Client: The target is a THAP4-like heme-binding beta-barrel domain-containing protein from Actinomycetota.

Target sequence: MLGPRVGPQWLCHSVNMTNDSQLRRLVGTWRGEGLGCYPTIADFGYTDEITFTDTGRPFLHFVQRTSIDGQPRHTETGYWRMPNPDAVEVVIALPSGQAERGSGTCRTDDDGALVVHTDASVQNTPTAKRVDRVVRSVRVEGDRMHYEVFMEAVGQGLALHLSSELTRQPSGA

Starting minibinder: NPNLQYQIEMAMRRKDLTPEERAELARADRGELTPRAAHRALVRIAKRKARASGGRAAQSDDAPFGDGSDLERRLRR

Predicted structure:
């Protein structure tokens, strides 16, 4: 059987399957405000900026930056991968010493909103605070994003950590 | 939204709310604010309480992710 060498596989339209992923509805720069919480800390408010960049390939580049009273605080960077139209995978690095690897779902709900959910395990550098699991929930309705992060960390079960309400910025913002 | 409702309920248990803040949260709890307005109220209150605590209360060594300051202290040695 010479199946792999029978005819050119590069002519197959499957190479473009992930270009139509619903995940591309995340593309843009999003800004707004968020509430931070966790069982071990007092609530705090932050200003949030999330950028998803279209790479022209089946993954988005992701950067998040927060600030409190104008001072930079938290950052994250990584990739949200589109293995097929209904799925997502994430690899995300944090300067606080955590690396996330996860997967999940990407769909449009009955109201036409994009709904993305990821569930990730975490590797921690030796000096990092221990985080075991990160779950992310994203809902996009037009130019509005609701973004939640849940953490299993520092001896706590899975609990809400971040909740942001964001608006898509004009191009070139 | 059950996460937002939980956050409202937990915020209402705070001992340091002003009467105005308590009244605003009570409106949120009764569903008299949109979800977005309720979230904004929670954020505003949290920011105000952090400032009242000396301006650095939001920067906690107990925060699960941390901010990298522990590493900076190690490198100064």

Consultant: Every structure and every gain, loss or tie discussed here is computed rather than measured.

Client: What does Gln7Ser do to the binder?

Consultant: It scores below the starting design, which stays. Gln7, in helix 1, rests against the target's Leu35 and Leu160. Serine hardly reaches either, so the lost length probably matters.

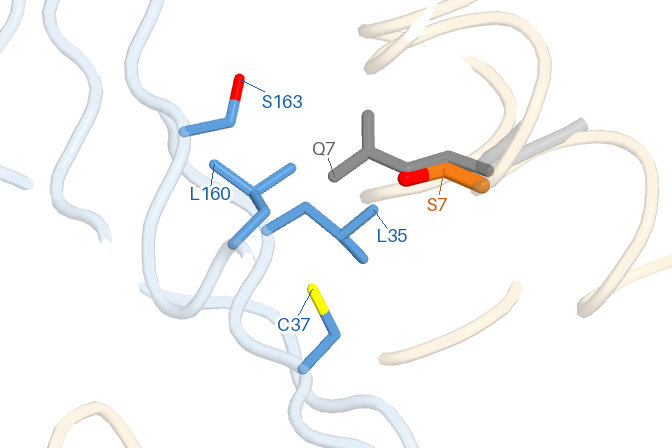
Gln7Ser near target Leu35 and Leu160, with the old side chain gray, the new one orange and target residues blue. The close-ups each come from a single predicted structure, whose polar contacts are dashed; the text counts only contacts that most of the models share.

Client: And Leu42Tyr + Ala63Asp?

Consultant: The predicted effect is strongly negative. Leu42, in helix 3, normally meets target Leu35, while the loop backbone at Ala63 hydrogen-bonds to target Lys129. The variant cannot be placed reliably, and either the added bulk or the charge could be responsible.

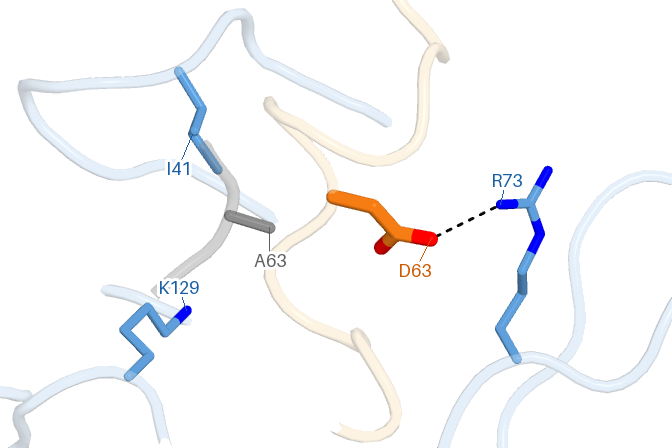
Ala63Asp with target Ile41, Arg73 and Lys129.

Client: What about Lys47Arg?

Consultant: It scores above the start and becomes the best design so far. In helix 3, arginine keeps lysine's salt bridge to target Glu33 and its contact with Gly45 and Tyr46. It adds hydrogen bonds to target Thr47 and the Tyr46 backbone, plausibly because its guanidinium group offers more donors. Binder Asp67 also gains a salt bridge to target Arg73.

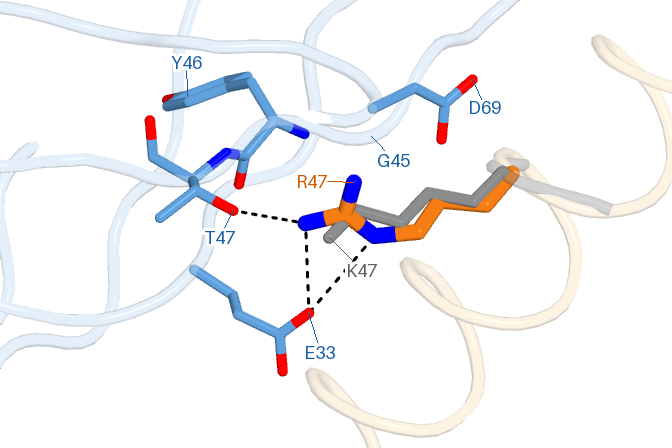
Lys47Arg with target Glu33, Gly45, Tyr46 and Thr47.

Client: With Arg47 in place, how does Ala46Glu + Phe65Leu fare?

Consultant: It scores far below the best design so far, with no dependable placement. Ala46, in helix 3, lies against target Asp43 and Phe44, and loop residue Phe65 against target His161. Glutamate might crowd or repel Asp43, but neither change is tested alone.

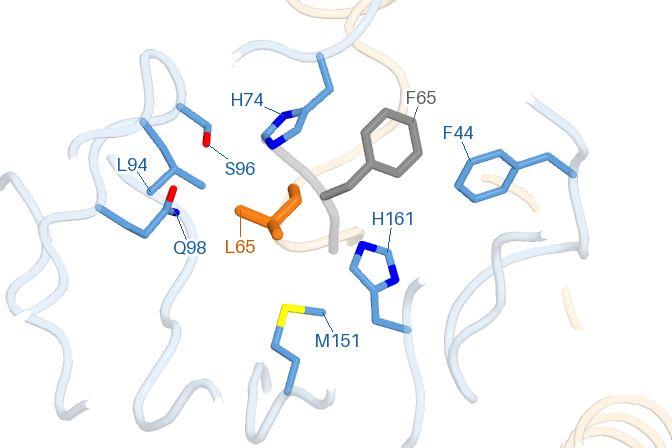
Phe65Leu with target His74, Leu94, Met151 and His161.

Client: What happens with Ala57Phe + Gly68Gln?

Consultant: The predicted effect is neutral, so neither loop change is kept. Ala57 only grazes target Ala42, whereas phenylalanine reaches target Ile68 and Arg73. Gly68 has no lasting partner, whereas glutamine hydrogen-bonds to target His74, Ser96 and the Thr75 backbone. Binder Asp67 loses contact with Arg73, which may offset these additions.

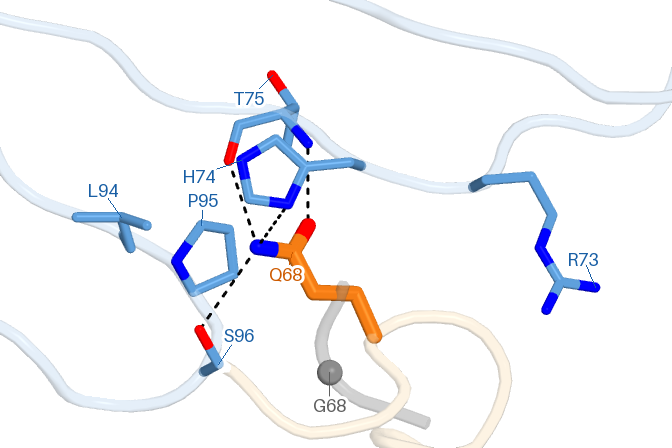
Gly68Gln with target His74, Thr75, Pro95 and Ser96.

Client: And Arg47Tyr?

Consultant: It scores far below the arginine design and has no reliable position on the target. Tyrosine cannot form the salt bridge to target Glu33 that lysine and arginine share, suggesting that this site prefers a flexible, positive side chain.

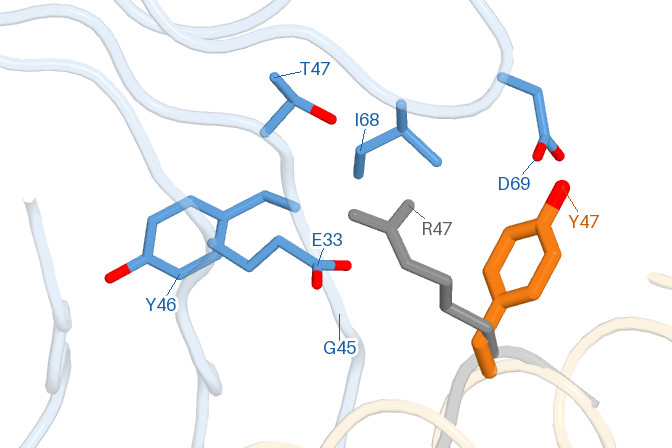
Arg47Tyr laid onto the earlier design's pose, near target Glu33, Tyr46 and Thr47.

Client: How about Asp62Leu?

Consultant: It scores about level and is not adopted. Both residues hydrogen-bond to target Thr40 through the loop's backbone, which probably explains why such different side chains are tolerated.

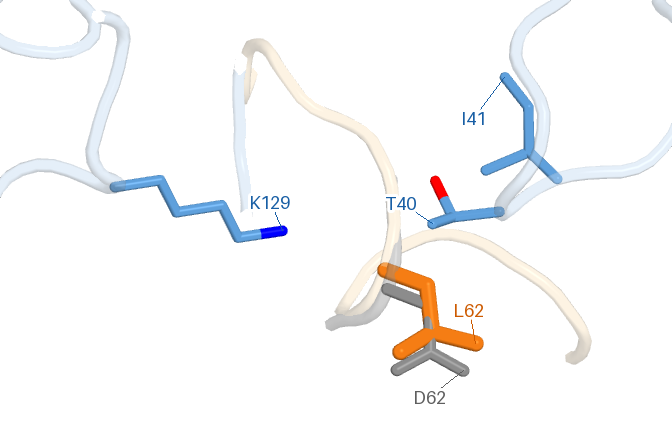
Asp62Leu with target Thr40, Ile41 and Lys129.

Client: What does Gly66Trp do?

Consultant: The prediction is essentially unchanged, and glycine stays. Gly66, in the loop, brushes target His74 and Ser96. Tryptophan lies against target Phe44, His74, His161 and Leu162, and its backbone hydrogen-bonds to His74. The contacts do not explain why this brings no gain.

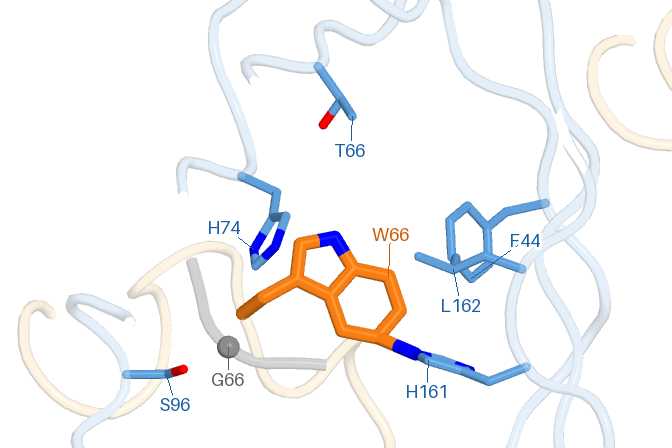
Gly66Trp with target Phe44, His74, His161 and Leu162.

Client: And Gly68Phe?

Consultant: It roughly ties with the best design so far and is left out. Neither residue holds a consistent target contact from this loop position, so the ring apparently finds no surface to settle on.

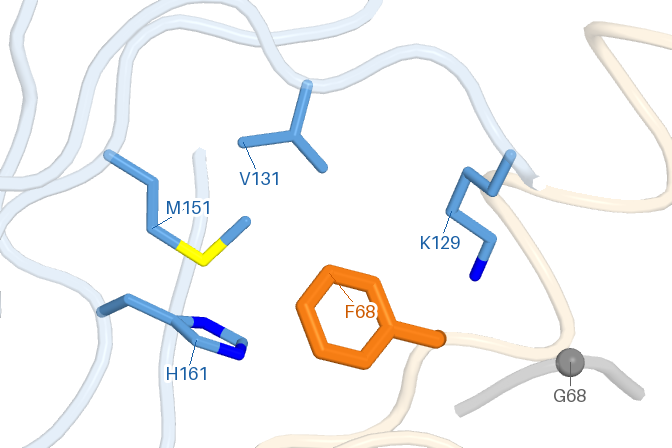
Gly68Phe, with the old binder laid onto the new pose, and target Lys129, Val131, Met151 and His161.

Client: What about His39Asn + Val43Tyr?

Consultant: The pair has a large negative predicted effect. Both sit in helix 3, facing target strands. His39 touches target Gly34, Ser164 and Glu165 and hydrogen-bonds to the Ser163 backbone, while Val43 fits against target Glu33, Gly34 and Leu35. Tyrosine may be too large there, but with paired changes and no trustworthy placement, the cause remains open.

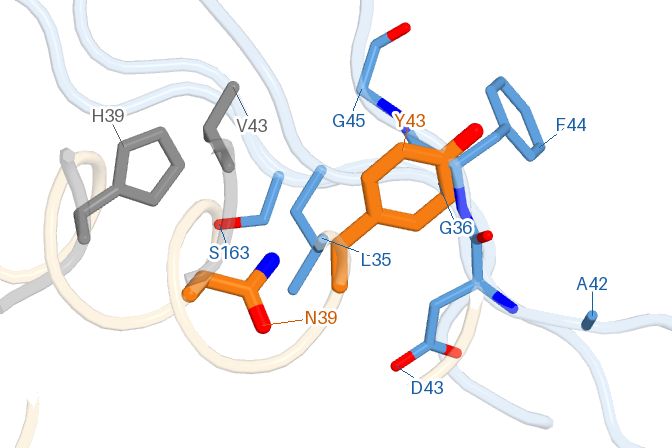
His39Asn + Val43Tyr laid onto the earlier design's pose, near target Leu35, Phe44 and Ser163.

Client: How does Ala50Asp + Phe65Ile fare?

Consultant: It scores above the best design so far, and both changes join Arg47. Ala50, in helix 3, has no regular partner, but aspartate touches target Phe44. In the loop, isoleucine trades phenylalanine's contact with target His161 for His74, Leu94 and Met151, a largely nonpolar patch that may suit a branched hydrocarbon.

Elsewhere, binder Ala57 reaches Phe44 and the binder's Ser60 backbone bonds to target Lys129, though binder Asp67 loses its salt bridge. Neither change can take the credit alone.

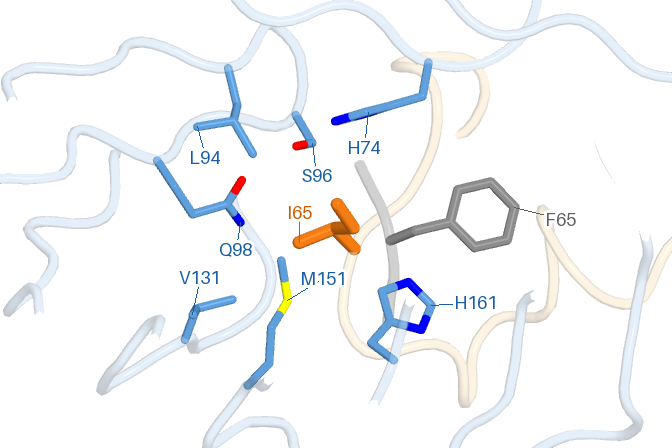
Phe65Ile with target His74, Leu94, Met151 and His161.

Client: From there, what does Lys49Leu do?

Consultant: It scores far below that design. Neither side chain at this helix 3 position steadily touches the target, so direct contacts do not explain the drop. The effect may be indirect: binder Arg36 loses packing against target Glu165 and its bond to the Leu166 backbone, and binder Asp50 leaves target Phe44.

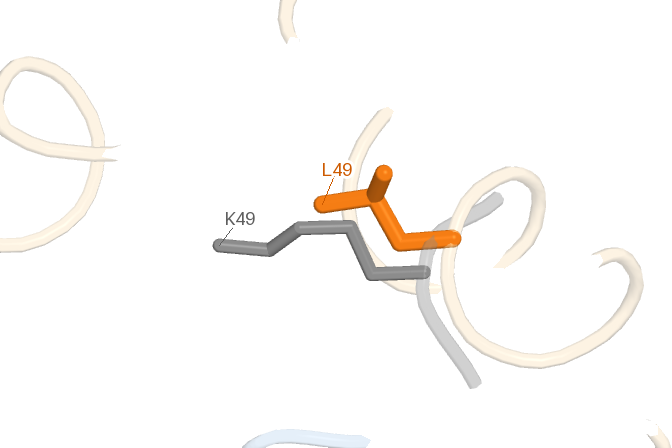
Lys49Leu, with no target residue close enough to be drawn.

Client: And Arg36Val + His39Asn?

Consultant: The predicted effect is strongly negative. Arg36, in helix 3, forms a salt bridge with target Glu165 and hydrogen-bonds to Thr167 and the Leu166 backbone. Valine retains only a contact with target Arg144. Asn39 still touches Glu165 but bonds to the target backbone at Glu33 instead of Ser163. Losing this polar network probably outweighs any relief of repulsion between binder Arg36 and target Arg144, though each change's share is unknown.

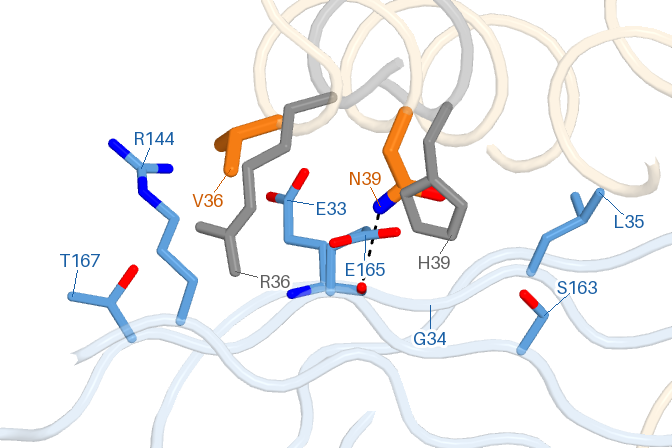
Arg36Val + His39Asn with target Glu33, Arg144, Ser163, Glu165 and Thr167.

Client: What happens with Asn3Tyr + Arg47His?

Consultant: This design scores far below the best design so far, and its docking is uncertain. Asn3, in helix 1, hydrogen-bonds to target Glu148 beside Phe150 and Leu160, where tyrosine may not fit. Histidine is shorter than Arg47 and mostly uncharged, so it is unlikely to keep the salt bridge to target Glu33. Either change could account for the fall.

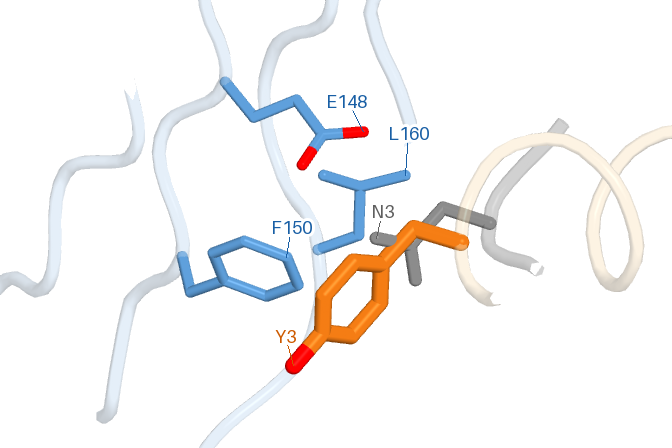
Asn3Tyr with target Glu148, Phe150 and Leu160.

Client: How about Asn1Tyr?

Consultant: Its predicted effect is negative. At the binder's tip, Asn1 hydrogen-bonds to target His146. Tyrosine instead leans on His146 and bonds to target Glu165. Binder Arg36 meanwhile loses its packing against Glu165 and its bond to the target's Leu166 backbone, so the ring may be competing with it.

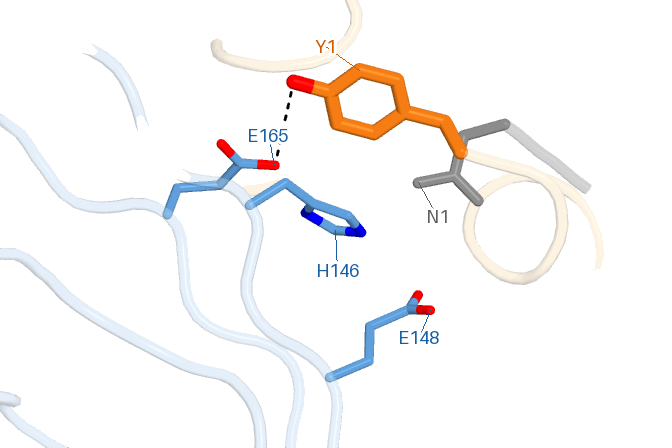
Asn1Tyr with target His146, Glu148 and Glu165.

Client: And Leu42Lys + Ala58Arg?

Consultant: The pair scores below the best design so far. Lys42 preserves leucine's contact with target Leu35. In the loop, Arg58 keeps alanine's contact with target Phe44 and adds Ile68, but brings positive charge close to target Arg73. Binder Asn1, Asn3 and Arg36 also lose hydrogen bonds. Repulsion or a shifted fit could be the cause, despite a new salt bridge from binder Arg13 to target Asp43.

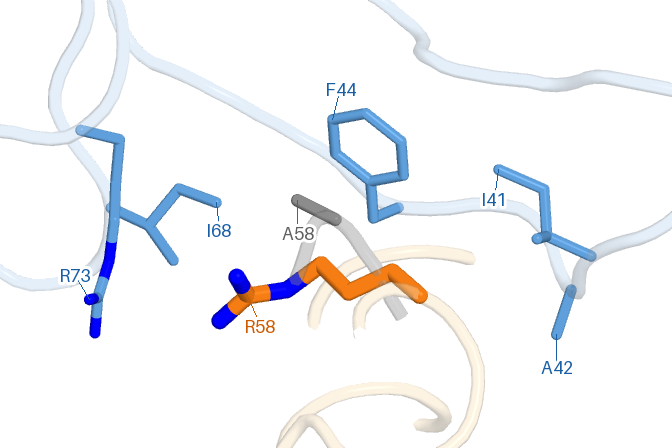
Ala58Arg with target Phe44, Ile68 and Arg73.

Client: Which design comes out best overall?

Consultant: The one carrying Lys47Arg + Ala50Asp + Phe65Ile. It scores far above the start, and its interface is confidently predicted.

Final sequence: NPNLQYQIEMAMRRKDLTPEERAELARADRGELTPRAAHRALVRIARRKDRASGGRAAQSDDAPIGDGSDLERRLRR

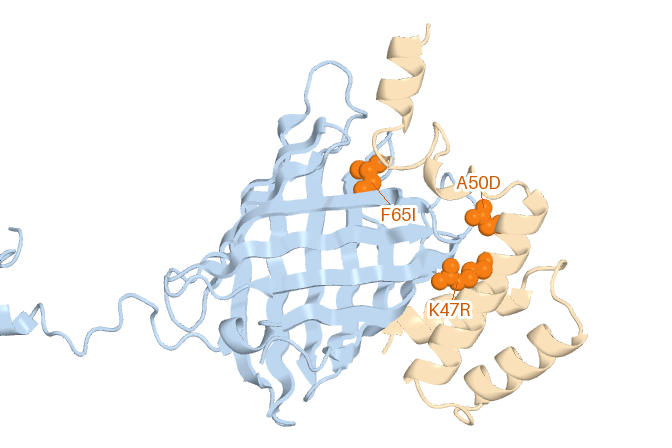
The final complex, with the target pale blue, the binder pale orange and side chains that differ from the start as orange spheres.

Client: What does this target want from a binder?

Consultant: The predictions favor helix 3 lying against the target's strands, with Arg47 and Arg36 pairing with target Glu33 and Glu165 and hydrogen-bonding nearby. Between them, they favor keeping His39 and the nonpolar Leu42, Val43 and Ala46, although the evidence for these and for Arg36 comes from paired changes. Near the binder's beginning, Asn1 and Asn3 supply hydrogen bonds, and Gln7 has the length to reach target Leu35.

In the loop, the predictions favor Ile65 against target Leu94 and Met151, together with Asp50 on the helix, and backbone bonds to target Thr40 and Lys129. Larger side chains at binder positions 57, 66 and 68 bring no clear predicted gain. The predictions argue against rings at position 47, added bulk or charge in the middle of the helix's contact face, and leucine in place of Lys49, even though that lysine has no steady partner on the target.